# Side-chain swaps in a minibinder against NHP2-like protein 1

The target was NHP2-like protein 1.

Target sequence: MSSVVFQSLLRWAVVESRRGRSTAVMTEADVNPKAYPLADTHLTKKLLDLVQQSCNYKQLRKEANEATKTLNRGISEFIVMAADAEPLEIILHLPLLCEDKNVPYVFVRSKQALGRACGFSRPVIACSVTIKEGSQLKQQIQSIQQSIERLLV

Starting binder sequence: DERERRARRLLREIDELLRRIGDPRKRKLAARRLERAVRNGYSLEAARRAAEEGVERYLRNPGMDPLDFLREMREIIRRQ

Predicted starting complex, target first:
Amino acid sequence: MSSVVFQSLLRWAVVESRRGRSTAVMTEADVNPKAYPLADTHLTKKLLDLVQQSCNYKQLRKEANEATKTLNRGISEFIVMAADAEPLEIILHLPLLCEDKNVPYVFVRSKQALGRACGFSRPVIACSVTIKEGSQLKQQIQSIQQSIERLLV
Amino acid sequence: DERERRARRLLREIDELLRRIGDPRKRKLAARRLERAVRNGYSLEAARRAAEEGVERYLRNPGMDPLDFLREMREIIRRQ
């Protein structure tokens, strides 16, 4: 198994400072529990704004099939999914694939909102923000990735 | 030093525990969740306790859906 990963943890643990830990996911609603992690209102707004900008900079692949391809090709920065996809099961391979590929992933509540961010007048249930060298969005993407990583604990 | 030796011991124990998860996908899911927990401030002792409980949950139902197992691991870690 990944002893390189655990050796990295050893070095970190030996010299780490004791930061407080975050134990809570910031979500509650009648949302399917499998739509985890769920972004709160503040993070959702940042996610949708970044998705829209990623679309404008041609760093966005829309729809679940395209998102799957970006994960398999190793070109995804992070994945956004909609918790109200019906049925949710049609996108549940994405969280597992993201875990396999070590790619951050997150749900927003509304496929309608995600669709609008993607530049569509119809719902979108999944999208992938892709890697682009020299991207003007690099800092925003890194900030979002850090926010998602804290949720994925 | 003593801190480093203890940390190495705990990491070996976690690795040994995770090897009891026969399903390679679930083993990888557990390892990544524990890694995330430690990066986010959980102690190695907490990670070891979570690994032990996660192995017990796996052994009770090795055929559990991988997303359900991921959810179980998350809840186990949160209780630490």

All structures were modelled, and every effect on binding was predicted from those models rather than measured.

## Step 1. P66S

The P66S swap in binder helix 4 was predicted to be neutral and was not kept. Serine lay against target Leu96 as proline had, although the binder shifted and helix 1 lost contact with target Phe6, Leu10 and Val14.

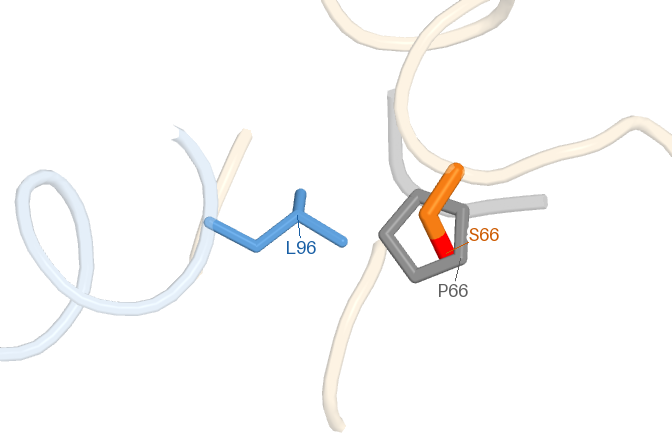
P66S beside target Leu96, with the old side chain in gray, the new one in orange and the target in blue. Here and below, any dashes link polar atoms that lie close in one sampled model; the description keeps to bonds found in a majority of the models.

## Step 2. L11A, R36I and N40F

Together, L11A in helix 1 and R36I and N40F in helix 2 were predicted to boost binding, and this design became the running best. Binder Asn40 had touched target Val153, whereas phenylalanine spread across Gln146, Glu149 and Arg150. Position 36 exchanged salt bridges with target Glu99 and Glu149 for nonpolar contact with Val153, and Ala11 fell short of target Phe6 and Leu10. Covering the target's C-terminal end may have outweighed these losses, but no single swap could be credited.

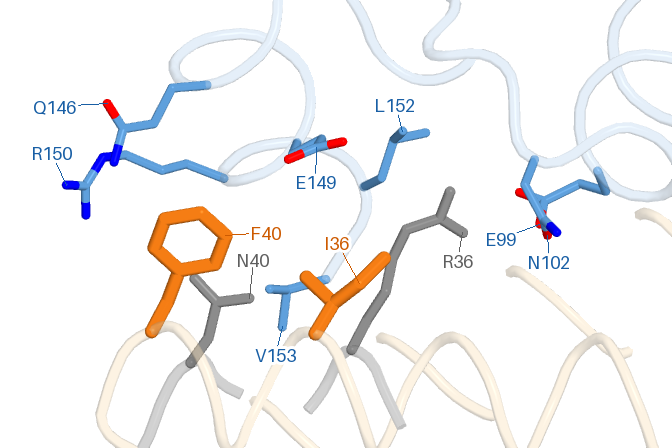
N40F and R36I with target Glu99, Gln146, Glu149, Arg150, Leu152 and Val153.

## Step 3. I77V

Predicted binding was stronger with I77V in helix 4, which was carried forward. The smaller valine still rested on target Val153, while binder Arg74 lost its hydrogen bond to that residue's backbone. These contacts did not explain the gain.

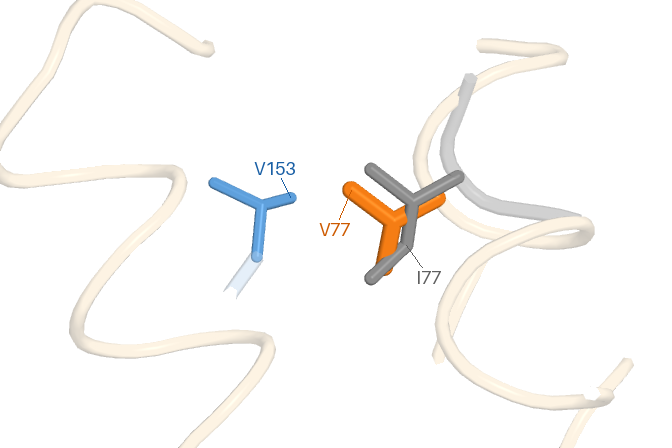
I77V beside target Val153.

## Step 4. I36L

I36L in helix 2 was predicted to be beneficial and joined the running best. Both isomers contacted target Leu152 and Val153, but leucine branches farther from the backbone and may have fitted them better. Nearby, binder Arg32 left target Glu99 and Asn102 for a salt bridge with Glu149, and binder Val77 parted from target Val153.

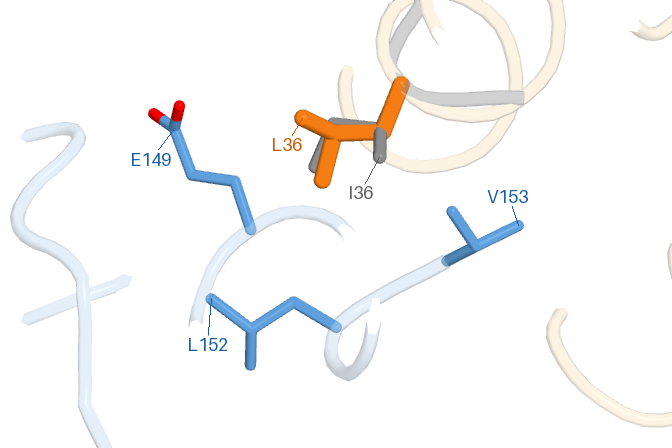
I36L with target Glu149, Leu152 and Val153, the old binder superimposed on the new pose.

## Step 5. R8E

The charge reversal R8E in helix 1 left predicted binding about the same and was set aside. Glutamate leaned on target Leu10 as arginine had, suggesting that this contact depended little on charge.

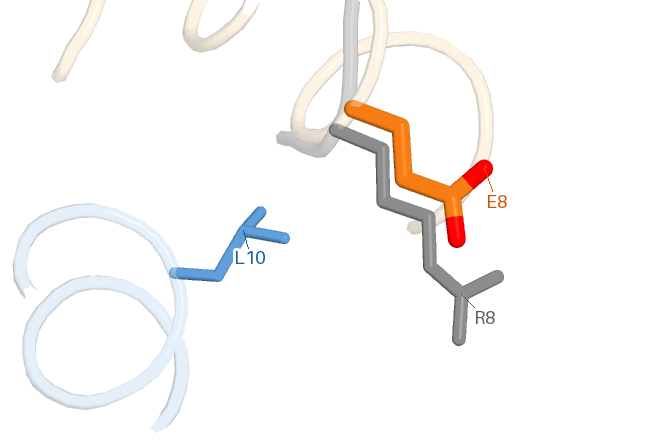
R8E beside target Leu10.

## Step 6. R39K

R39K in helix 2 was predicted to be neutral, so arginine stayed. Lysine preserved the positive charge and the salt bridge with target Glu149 but no longer lay against Trp12, a contact that appeared dispensable at this position.

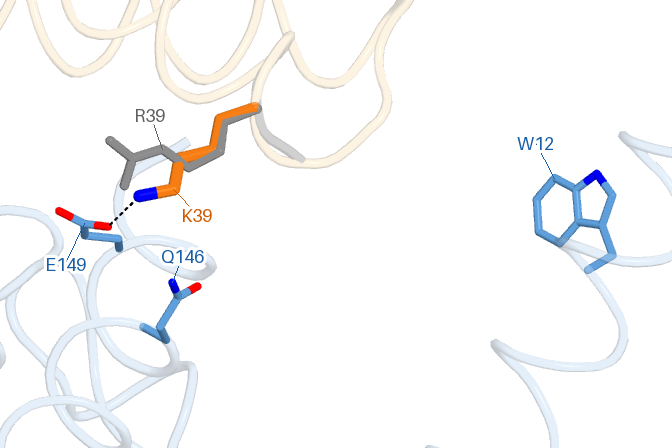
R39K with target Trp12, Gln146 and Glu149.

## Step 7. D15R, R32H and V38Y

Combining D15R in helix 1 with R32H and V38Y in helix 2 was predicted to diminish binding, and the swaps were dropped. Binder Arg15 only grazed target Ser2, and His32 made a hydrogen bond to target Glu99 in place of the Glu149 salt bridge. Binder Val38 had nestled among target Leu9, Trp12 and Ala13, whereas tyrosine retained only Trp12. The ring may have been too bulky, though its effect was not isolated.

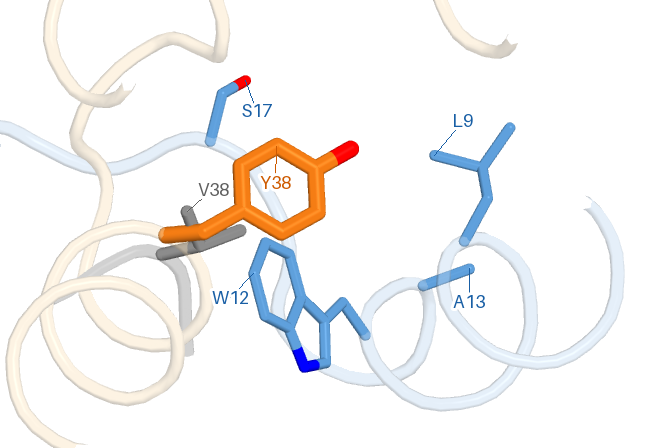
V38Y with target Leu9, Trp12, Ala13 and Ser17.

## Step 8. R74Y

With R74Y in helix 4, predicted binding was essentially unchanged, and the running best stood. Like arginine, tyrosine contacted target Tyr36 and hydrogen-bonded to Tyr105. It gave up the salt bridge with target Glu99 but added packing against Leu152 and Val153, plausibly an even trade.

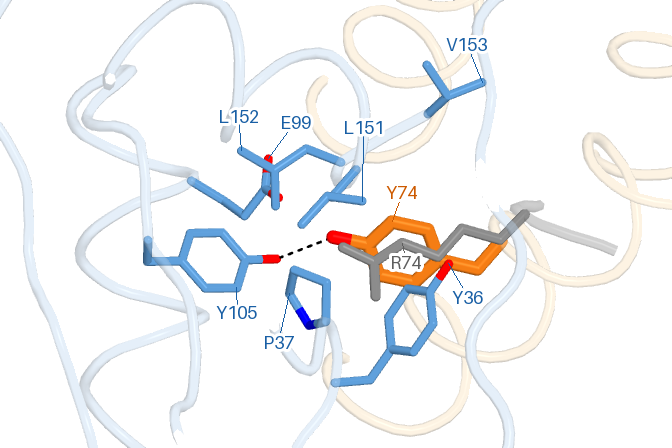
R74Y with target Tyr36, Glu99, Tyr105, Leu152 and Val153.

## Step 9. L36V

L36V in helix 2 was predicted to be strongly deleterious and was discarded. Valine reached target Val153 but not Leu152. Binder Arg32 also lost its salt bridge with target Glu149, and binder Val38 its contact with target Trp12. A shorter side chain probably covered the target's C terminus too poorly to keep its neighbours seated.

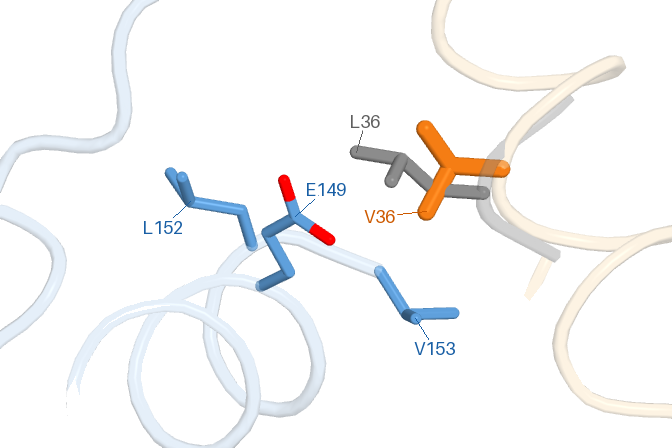
L36V with target Glu149, Leu152 and Val153.

## Step 10. E4W, A11M and R39I

After E4W and A11M in helix 1 and R39I in helix 2, predicted binding was much weaker, and none was kept. Position 4 stayed off the interface, while Met11 lost alanine's contact with target Phe6. Binder Ile39 kept neither the salt bridge with target Glu149 nor the packing against Trp12, and the binder shifted. Since lysine had been tolerated at position 39, the lost charge was a possible cause, though not separable from the other changes.

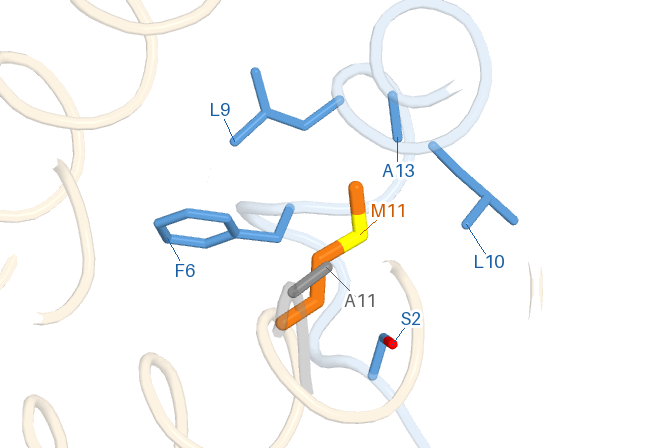
A11M with target Ser2, Phe6, Leu9, Leu10 and Ala13.

## Step 11. R25Q, L29F and L44P

R25Q and L29F in helix 2, with L44P in helix 3, were predicted to be deleterious and were not retained. Binder Phe29 added target Leu96 to leucine's contact with Glu99. However, Gln25 lost the salt bridge with target Asp100, Pro44 lost target Ala13, and the binder moved. Proline lacks a backbone amide hydrogen and may also have disturbed helix 3.

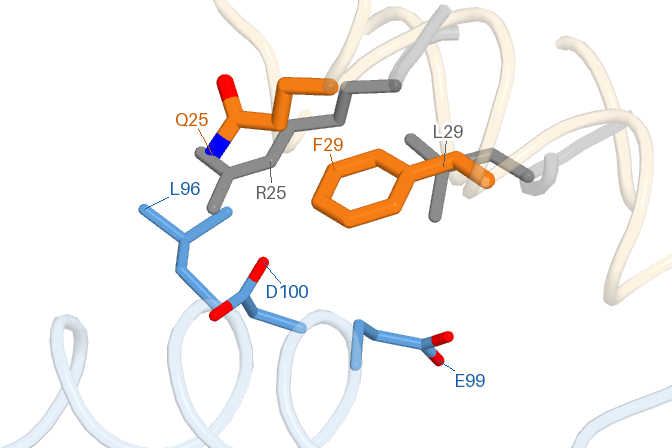
L29F and R25Q with target Leu96, Glu99 and Asp100.

## Step 12. R8E, V38A and A51L

The swaps R8E, V38A and A51L, in helices 1, 2 and 3 respectively, were predicted to diminish binding sharply and were dropped. Binder Ala38 kept target Trp12 but no longer reached Leu9 or Ala13. R8E alone had been neutral, which pointed to the other swaps. Alanine may have underfilled the nonpolar patch, or Leu51, which made no lasting target contact, may have crowded the binder's own fold.

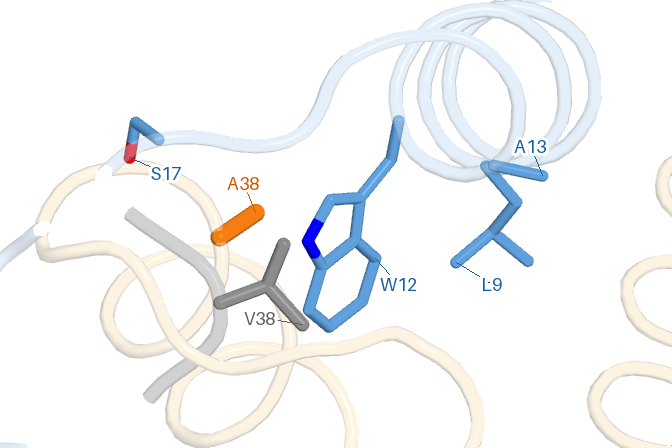
V38A with target Leu9, Trp12, Ala13 and Ser17.

## Step 13. F40S, Y42I and R74Q

F40S in helix 2, Y42I in the following loop and R74Q in helix 4 gave far weaker predicted binding and were discarded. Binder Phe40 had covered target Gln146, Glu149, Arg150 and Val153, whereas serine merely brushed Val153. Binder Ile42 lost target Arg21. Binder Gln74 kept target Tyr36 but exchanged Glu99 and Tyr105 for a hydrogen bond to the Leu152 backbone. Losses of both aromatic surface and charge may have contributed.

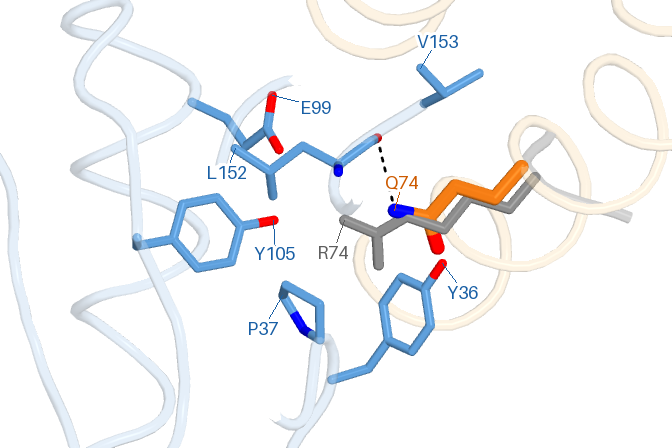
R74Q with target Tyr36, Glu99, Tyr105, Leu152 and Val153.

## Step 14. K28Y

K28Y in helix 2 was predicted to be highly deleterious, so lysine stayed. Lysine had lain against target Asp100 and hydrogen-bonded to its backbone, whereas tyrosine only skimmed Glu99, Asp100 and Asn102. The large, rigid ring was probably unable to place a hydrogen-bond donor where this acidic patch could accept it.

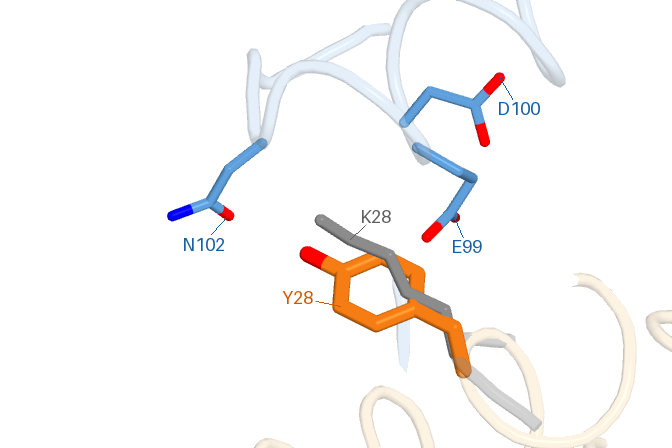
K28Y with target Glu99, Asp100 and Asn102.

## Step 15. R8S, K28H and L34T

R8S in helix 1, with K28H and L34T in helix 2, was predicted to be neutral, and the running best stood. Binder His28 replaced lysine's bond to target Asp100 with hydrogen bonds to Asn102 and the Glu99 backbone. Set beside the tyrosine result, this suggested that hydrogen bonding mattered more here than a full positive charge. Binder Ser8 lost target Leu10, and Thr34 lost a marginal contact with target Leu9.

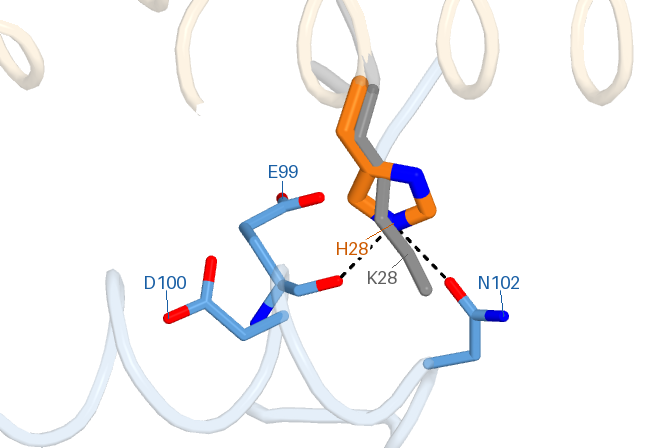
K28H with target Glu99, Asp100 and Asn102.

## Step 16. L67W

L67W in helix 4 made little difference to predicted binding and was not adopted. Tryptophan left target Leu92 and Leu96 for Lys34, while binder Gly41 gained backbone hydrogen bonds with target Arg18 and Arg19. The new contacts may have offset the lost leucine packing.

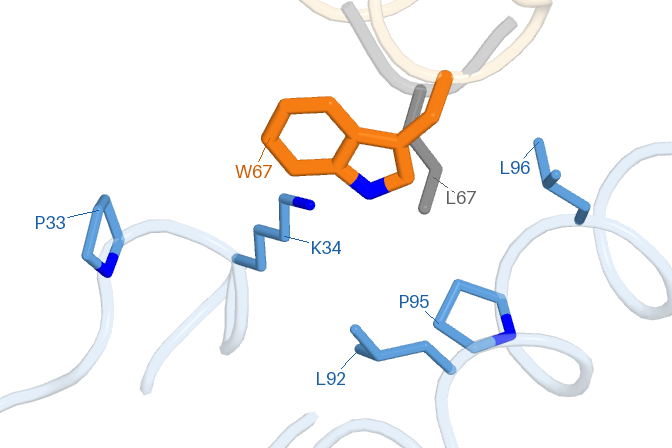
L67W with target Pro33, Lys34, Leu92, Pro95 and Leu96.

## Step 17. E4S, R25F and F40W

E4S in helix 1 and R25F and F40W in helix 2 were jointly predicted to be neutral and were set aside. Position 4 again made no lasting contact. Binder Trp40 still covered target Arg150 and Val153 and hydrogen-bonded to Glu149. Binder Phe25 lay against target Leu96 and Asp100, and as the binder shifted, its Lys28 took over the Asp100 salt bridge, perhaps compensating for the missing arginine.

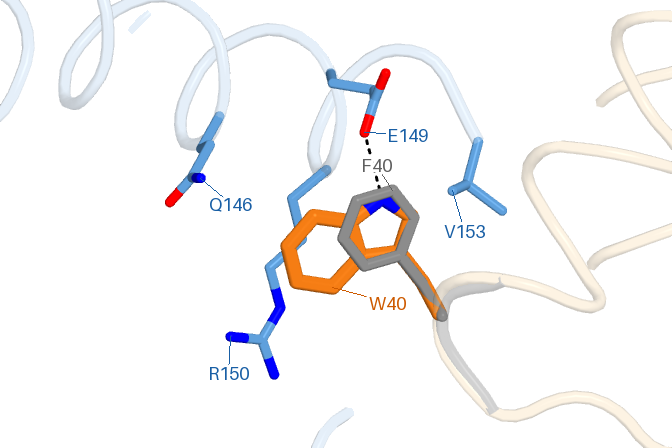
F40W with target Gln146, Glu149, Arg150 and Val153, the old binder superimposed on the new pose.

## Final design

The best design overall came from step 4 and carried L11A, R36L, N40F and I77V. Its predicted binding was far stronger than that of the starting design, and its interface was modelled with confidence.

Final binder sequence: DERERRARRLAREIDELLRRIGDPRKRKLAARRLELAVRFGYSLEAARRAAEEGVERYLRNPGMDPLDFLREMREIVRRQ

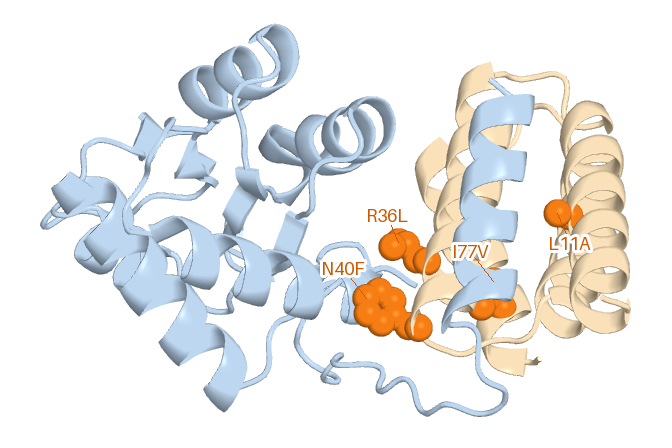
The final complex, with the target in pale blue, the binder in pale orange and side chains that differ from the start as orange spheres.

## What this target wants from a binder

The predictions favored an interface carried largely by binder helix 2. The clearest evidence came from single swaps. At position 36, leucine against target Leu152 and Val153 surpassed isoleucine and far surpassed valine. At position 28, lysine bonded to the target Asp100 backbone far surpassed tyrosine, while a hydrogen-bonding histidine was tolerated in combination. In helix 4, valine was preferred to isoleucine at position 77, for reasons the contacts left unclear.

Combined swaps pointed, less certainly, to an aromatic residue at position 40 over target Arg150 and Val153, a valine-sized nonpolar residue at 38 against target Leu9, Trp12 and Ala13, and a positive charge at 39 for target Glu149. Position 74 accepted arginine or tyrosine, each reaching target Tyr36 and Tyr105, and positions 8, 66 and 67 tolerated their single swaps.

The predictions argued most directly against shortening position 36 to valine or placing tyrosine at 28. They also disfavored combinations that resized position 38, removed the charge at 39, stripped the rings from 40 and 42, or put proline into helix 3.